The target was an F-box domain-containing protein from Sordariomycetes: MASPRCFFLDLPCEIRLDIYALLLLLHTPLDKVSPSSPQIRLHPAILSVNRQIHAEGMPILYGNNTFLAHAKLLASFPRLRPWYPPVRERSVLPRIRRFHIRLRLDCDLAFDAAAATAAFCGVDELVVEVWQAAFQSADHGALRVFEGVRDVKTVRVYGSITGFEDYVGWLEGVMRCDGEIEDGKDAGPVGTMPS

The starting binder was a nanobody: QVQLVESGGGLVQAGGSLRLSCAASRRIFSRFAVAWFRQAPGKEREFVAKINWINGDITYGDSVKGRFTISRDNAEYLVYLQMDSLKPEDTAVYYCAANYARFDSDDAEDYRYWGQGTQVTVSS

Structure prediction before any mutation:
């Protein structure tokens, strides 16, 4: 009797990638998740099956999901969900291409512009969710730490931005610009920073 | 367009020293990491050393650790590779490369900008 021949690796690559997406992608946005809410479960055990599946699936898990950046350590301590352990493995961290960061505008940030530049230049997605707890005293000042960030394919800054929407639009544009564009009020194609 | 330019290559006797330089614009270095790679005739490109410009972190390839030193000059926007105790096996074309600091790597395929290379020849 011939050995059974029905293995996952015999499938076309496109089909394998679709299966990885079903098992390894979480679709609920980070601002809408709850540990008590129903959600599609992550099935990372497939990555332990063999080397080829590991190599094919790792970019899906780490490259296509959006990770919550740490409030101080940024891209060095990311979490897929707030209640999951952080990713700490150094060989994995550069594979993470999509970030969501929550900022409180009405207090000092735990990181500076150099840290933001080092963490986020060249990533595929940066979502900056802003809020403030105190009375409407905050301006866009805290967001200036992102003014050196470049070459981000998808950028969104949202939340408590009433009164500086033009600045946010400018900042989003600057962060999408080529990495060779200099810092400052005049960022080339997107023009001068609003005052 | 940003360009990387290597200099300082040449012929040197075994046991000798040589210093390579890589020049680039301040724009590329302010957001990037810089690496040195080398390629000997008939061999694949080999990682030599890298420096993260933003935080100063340095990594060396195993074959050069203890003999080579990477450093930078912030004022002149230069990266140096000091090569001491040179061996004939160090003979290669040496390349300067750069990528965003977050994605620095030991793999040449990950680097966005490349110089033209400078020849180092170590005679026995």
């Amino acid at each position: 009797m011939a050995s059974p021949r029905c293995f996952f690796l015999d499938l076309p690559c496109e089909i394998r990638l679709d299966i990885y997406a079903l098992l390894l992608l979480l679709h609920t946005p980070l601002d809408k998740v709850s540990p008590s809410s129903p959600q599609i479960r992550l099935h990372p055990a497939i990555l332990s099956v063999n080397r080829q599946i590991h190599a094919e699936g790792m970019p899906i898990l780490y490259g296509n999901n959006t990770f919550l950046a740490h409030a101080k350590l940024l891209a060095s301590f990311p979490r897929l969900r707030p209640w999951y352990p952080p990713v700490r493995e150094r060989s994995v961290l550069p594979r993470i291409r999509r970030f969501h960061i929550r900022l409180r505008l009405d207090c000092d940030l735990a990181f500076d512009a150099a840290a933001a530049t080092a963490a986020f230049c060249g990533v595929d997605e940066l979502v900056v969710e802003v809020w403030q707890a105190a009375f409407q005293s905050a301006d866009h000042g805290a967001l200036r730490v992102f003014e050196g960030v470049r070459d981000v394919k998808t950028v969104r800054v949202y939340g408590s931005i009433t009164g500086f929407e033009d600045y946010v639009g400018w900042l989003e544009g600057v962060m999408r610009c080529d990495g060779e564009i200099e810092d400052g009020k005049d960022a080339g194609p997107v023009g001068t920073m609003p005052s | 367009q940003v360009q990387l330019v290597e200099s300082g290559g040449g012929l040197v006797q075994a046991g000798g020293s040589l210093r390579l330089s890589c020049a680039a614009s301040r724009r590329i270095f302010s957001r990037f990491a810089v690496a040195w790679f080398r390629q000997a005739p008939g061999k694949e490109r080999e990682f030599v050393a890298k420096i993260n410009w933003i935080n100063g972190d340095i990594t060396y390839g195993d074959s050069v650790k203890g003999r080579f030193t990477i450093s930078r000059d912030n004022a002149e926007y230069l990266v140096y590779l000091q090569m001491d105790s040179l061996k004939p096996e160090d003979t290669a074309v040496y390349y300067c490369a750069a990528n965003y600091a977050r994605f620095d790597s030991d793999d040449a395929e990950d680097y966005r900008y490349w110089g033209q290379g400078t020849q180092v020849t170590v005679s026995s």

Residues are numbered sequentially along each chain, not by an antibody scheme. All structures and outcomes here were computed, and none was measured in a laboratory.

The site ran from target residues L93–F99, across T117–V123, to the charged loops around D151 and E180. In the nanobody's CDR3, Y100 lay against target C121 and G122, R102 hydrogen-bonded to the target backbone, F103 rested between target P94 and V123, and R112 paired with target D151. I54 of CDR2 and R31 of CDR1 both met target T117.

The first candidate, R27N/S30Y/Y100Q/R112Y, was predicted to bind far less tightly than the starting design, which remained the running best. Before the change, R27 had touched target E180 and E182, and S30 had grazed target T117. Y100 had hydrogen-bonded to target D151, which also formed a salt bridge with R112. The variant could not be placed reliably. Losing both a ring and a positive charge near D151 was a plausible cause, but no single mutation could be blamed.

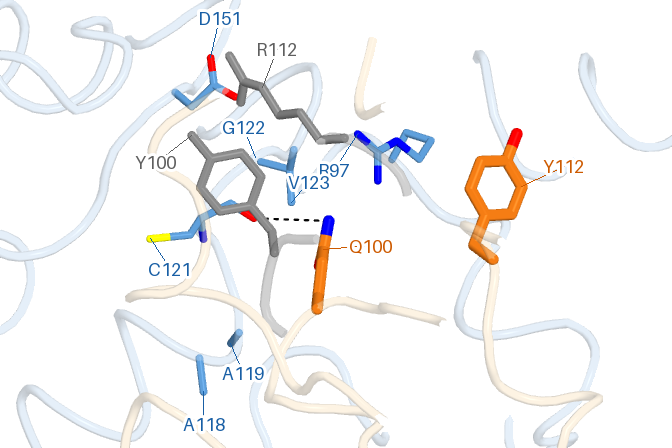
Y100Q and R112Y near target C121, G122 and D151, with old side chains in gray, new ones in orange and target residues in blue. In every panel, a dashed line is a polar contact in that particular model; a bond that most other predictions lack is treated as absent in the text.

For R102S/F103Y, predicted affinity fell far below that of the running best. R102 had contacted target A75, F99 and A119 while hydrogen-bonding to the backbone of L93 and I96. Serine is probably too short to do the same. Tyrosine added a hydroxyl to a ring that had lain against target P94, R97, G122 and V123. No dependable pose emerged, and either mutation could have contributed.

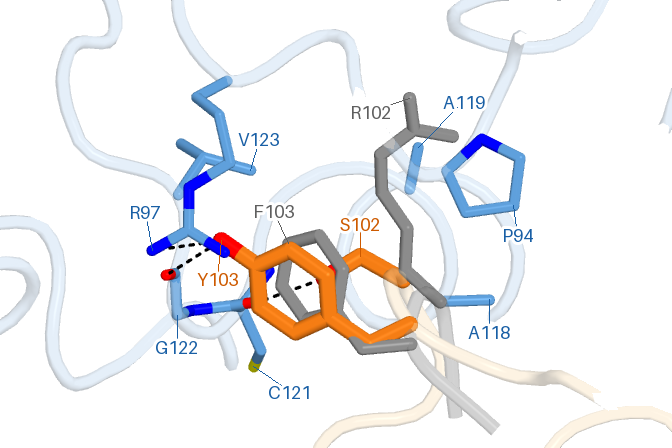
R102S and F103Y beside target P94, R97, A119 and V123.

With S30K/F103W, binding was expected to increase, and this candidate became the running best. W103 kept the phenylalanine's contacts and added a hydrogen bond to the backbone of target P94. Tryptophan offers a broader ring and an NH donor, so it was the likelier source of the gain, especially as K30 made no lasting contact. Elsewhere, binder R26 gained a salt bridge to target E180, and A101 met target A118. Binder V2 lost its backbone hydrogen bond to E180, and R102 lost touch with target A75 and A119.

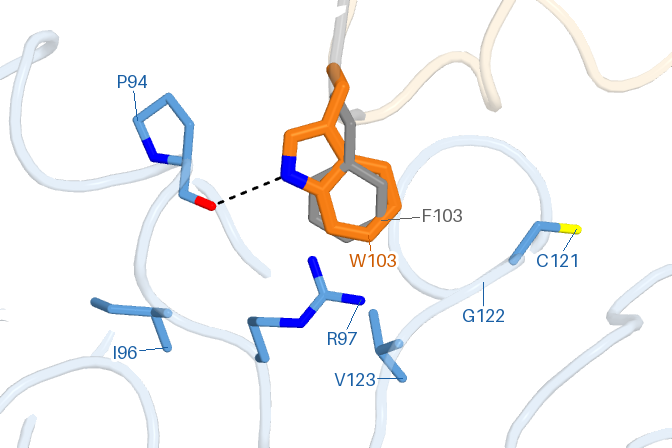
F103W among target P94, R97, G122 and V123.

The R26S/R27A variant was predicted to bind about as well as the running best and was not kept. S26 gave up the salt bridge and only brushed target G179 and E180, while A27 lost a faint contact with target E182. These arginines apparently added little, as is common for charge pairs exposed to water.

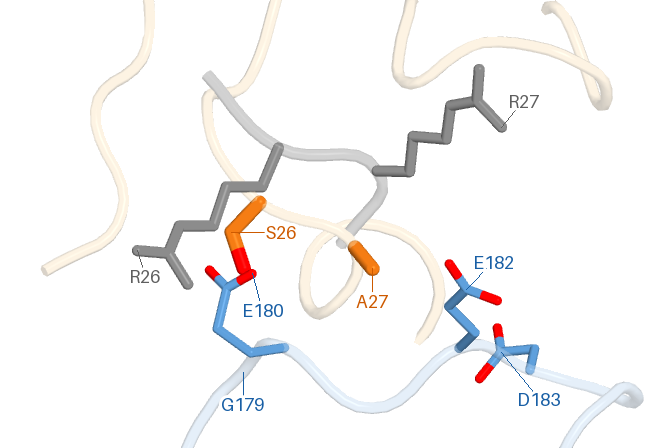
R26S and R27A near target G179, E180 and E182.

For R26T alone, modelled affinity was retained, and the running best stayed unchanged. Threonine still lay against target E180 but could not form the arginine's salt bridge, more direct evidence that this pairing was dispensable.

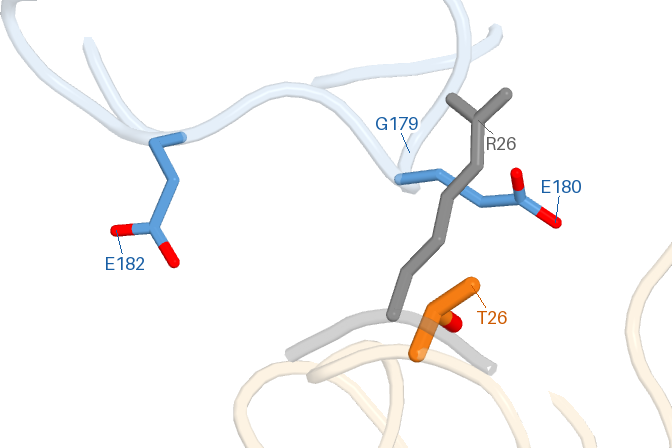
R26T beside target G179, E180 and E182.

Once Y100D/R112Q was introduced, binding was expected to drop sharply from the running best. Y100 had covered target C121 and G122 and, like R112, engaged target D151. The mutations put a negative charge near that aspartate and removed a positive one. Repulsion and lost ring packing were reasonable explanations, although there was no trustworthy pose to confirm them.

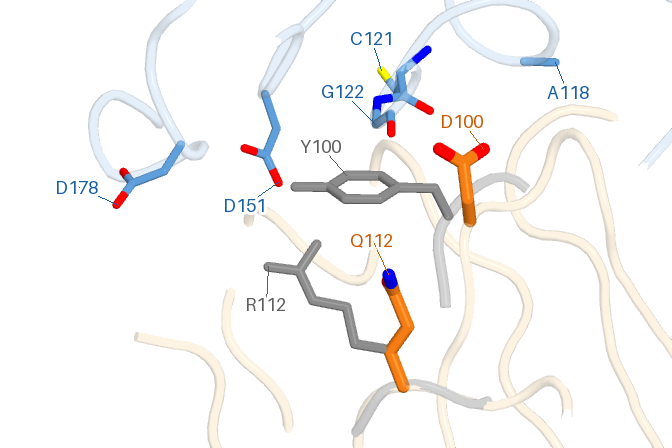
Y100D and R112Q laid onto the earlier design's pose, near target C121, G122 and D151.

The W53F/I58T/A101Y/W103F candidate was predicted to bind much less tightly than the running best. Binder positions 53 and 58 had no stable contact before or after, and Y101 touched target A118 as alanine had. Returning to F103 preserved the ring's contacts but removed the hydrogen bond to target P94. Binder R26 also parted from target E180, and I54 from target A114. The result fitted a preference for tryptophan at 103, though added bulk at 101 or the other mutations may have shared the blame.

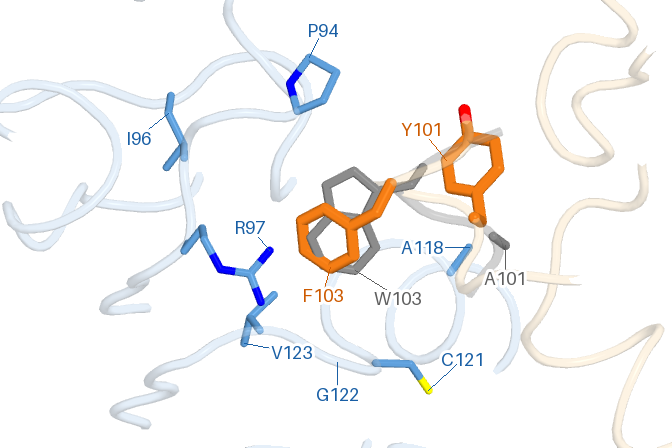
W103F and A101Y with target P94, R97, A118 and V123.

For Y100E/R112K, computed affinity was greatly diminished relative to the running best, and the binder's position became uncertain. Lysine preserved the charge that had paired with target D151, whereas glutamate replaced the tyrosine ring with an acid beside that same residue. Keeping a positive charge at 112 was evidently not enough, which pointed toward Y100 without isolating it.

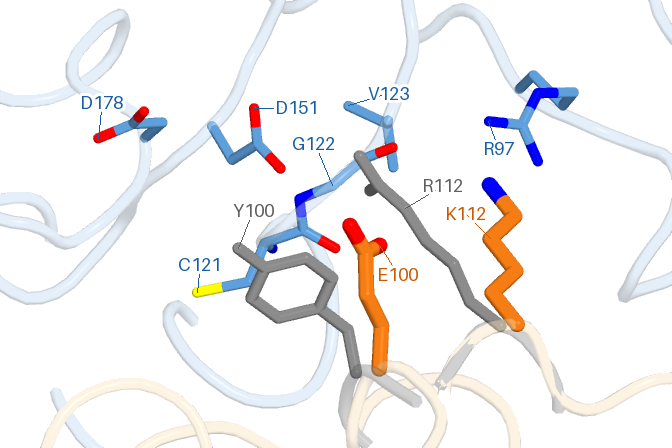
Y100E and R112K laid onto the earlier design's pose, near target C121, G122 and D151.

With R31Q/Y100L, binding was expected to fall far short of the running best. R31 had lain along target T117, C121 and R150, hydrogen-bonding to the backbone of G148 despite the like charge of R150. Glutamine would ease that repulsion but has less reach. Leucine is hydrophobic but lacks the flat ring and the hydroxyl that Y100 had offered target D151. Either loss might explain why no convincing complex formed.

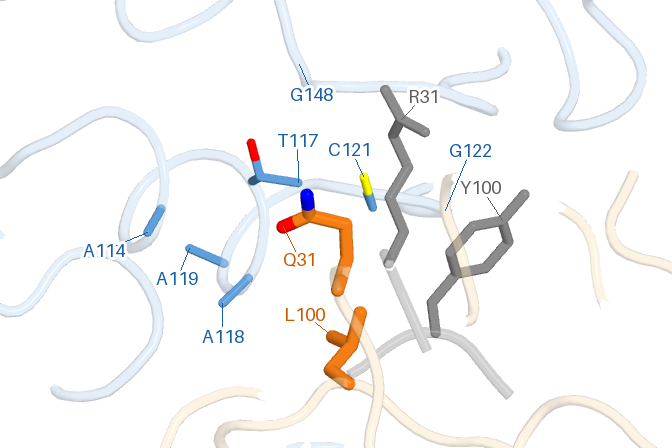
R31Q and Y100L near target T117, C121, G122 and G148.

The I54K/R112G variant was predicted to bind far more weakly than the running best and had no well-defined pose. I54 had rested on target A114, T117 and A118, a largely nonpolar helical patch that would probably suit a charged lysine poorly. Glycine at 112 removed the salt bridge to target D151 and may also have loosened CDR3. The two effects could not be separated.

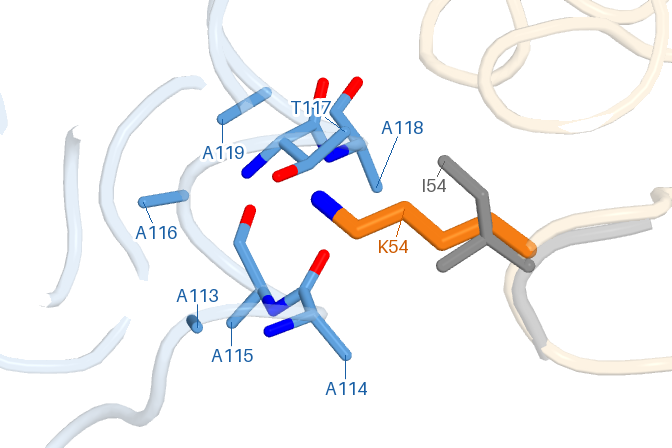
I54K laid onto the earlier design's pose, beside target A114, T117 and A118.

For A101L/R102M, predicted affinity was far lower than that of the running best. A101 had sat against target A118, where leucine might be crowded. Methionine could in principle replace R102's contact with target F99, but its side chain cannot donate hydrogen bonds to the backbone of L93 and I96. As with the earlier variant carrying R102S, no reliable placement was found, suggesting that the arginine's polar tip mattered.

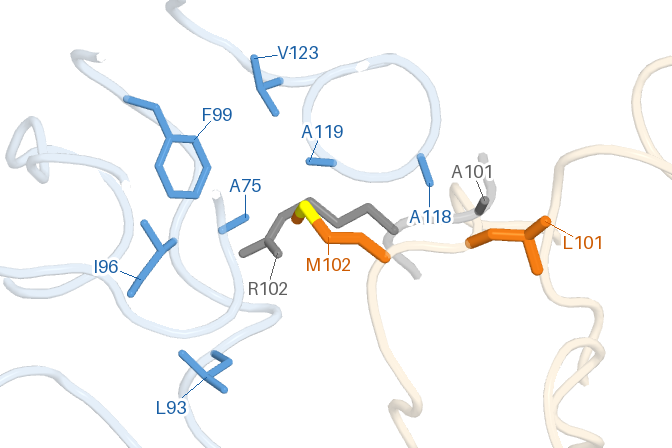
R102M and A101L among target L93, I96, F99 and A118.

With K30N, binding was expected to stay level with the running best, so lysine was kept. Neither side chain held a steady contact with the target. Target A118 lost its contact with binder A101 and its backbone hydrogen bond with R102, at no apparent cost.

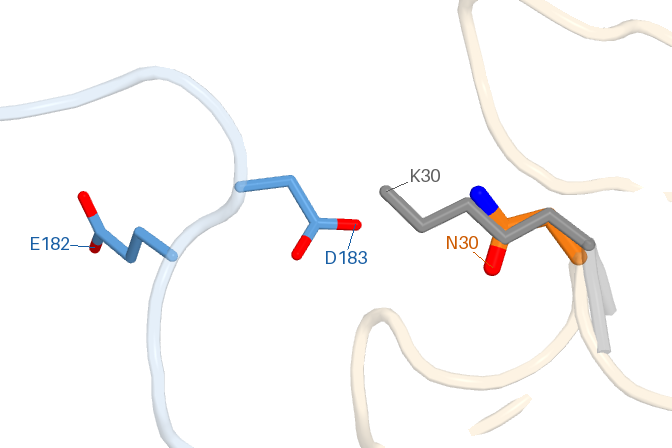
K30N with target E182 and D183.

The R27Y/K30M/Y100K/W103Y candidate was predicted to bind much less tightly than the running best and could not be positioned with confidence. Binder R27 and K30 had made little or no contact, so suspicion fell on CDR3. Lysine at 100 might have complemented target D151, but it removed the ring over C121 and G122. Tyrosine at 103 stayed aromatic but lacked the indole NH suited to the backbone of target P94.

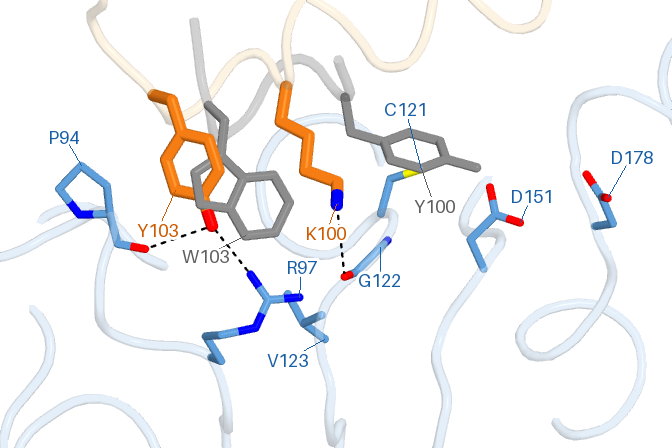
W103Y and Y100K near target P94, R97, G122 and D151.

For R26T/W53L/N55S/G56D, predicted affinity improved, and all four mutations entered the running best. T26 no longer held target E180, and binder positions 53, 55 and 56 had no persistent target contact before or after. The contacts therefore did not explain the gain. Since R26T alone had been neutral, the CDR2 mutations may have helped indirectly, perhaps through loop shape.

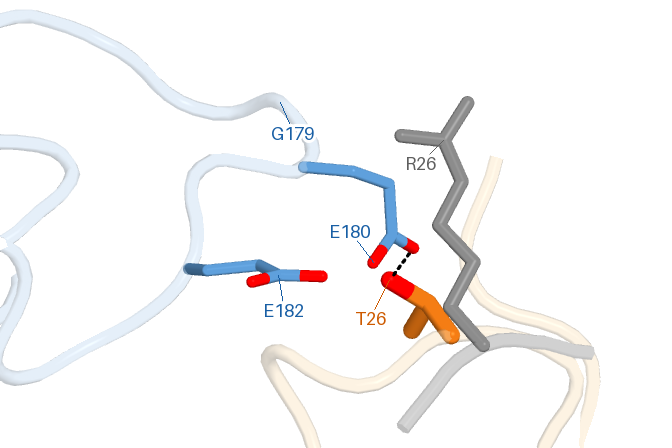
R26T near target G179, E180 and E182.

When K30N was made on this background, binding was expected to increase, giving a new running best. K30 had by now formed a salt bridge with target D183, which asparagine gave up without making a lasting contact of its own. Binder I28 gained contact with target E180, and R31 formed a salt bridge with E180 while ceasing to pack against target R150. R112 lost its salt bridge to target D151. A better-seated CDR1 may explain why a previously neutral mutation now helped.

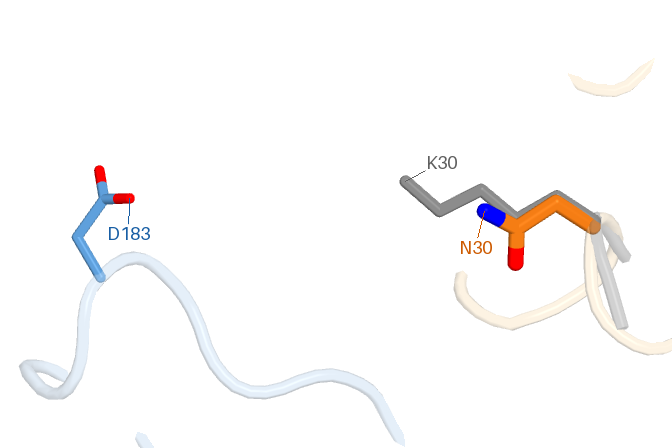
K30N beside target D183.

The best design overall carried R26T/S30N/W53L/N55S/G56D/F103W and was predicted to bind far better than the start, with a confidently modelled interface: QVQLVESGGGLVQAGGSLRLSCAASTRIFNRFAVAWFRQAPGKEREFVAKINLISDDITYGDSVKGRFTISRDNAEYLVYLQMDSLKPEDTAVYYCAANYARWDSDDAEDYRYWGQGTQVTVSS

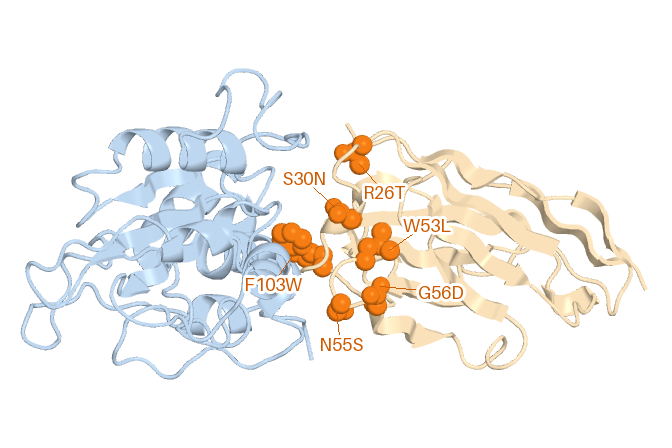
The whole final complex, with the target in pale blue, the binder in pale orange and side chains that differ from the start as orange spheres.

Against this target, the predictions favored CDR3 side chains that combine packing with hydrogen bonding. These were tyrosine at 100, covering target C121 and G122 and bonding to D151; arginine at 102, reaching the backbone of target L93 and I96; and tryptophan at 103, lying against target R97 and V123 and bonding to the backbone of P94. Around them, the favored design kept a small A101, a nonpolar I54 on the target's A114–A118 helix, a long, positive R31 reaching target G148 and E180, and I28 against the target's D178–E180 loop.

Salt bridges from binder positions 26, 30 and 112 were all absent from the final model, although R112 itself stayed, and every candidate that replaced it fared poorly. The predictions argued against removing the ring at 100, placing acids near target D151, stripping hydrogen-bond donors from 102 or 103, enlarging 101 or putting a charge at 54. Each of those warnings rests on mutations made in combination, so they are firmer as a pattern than for any one position.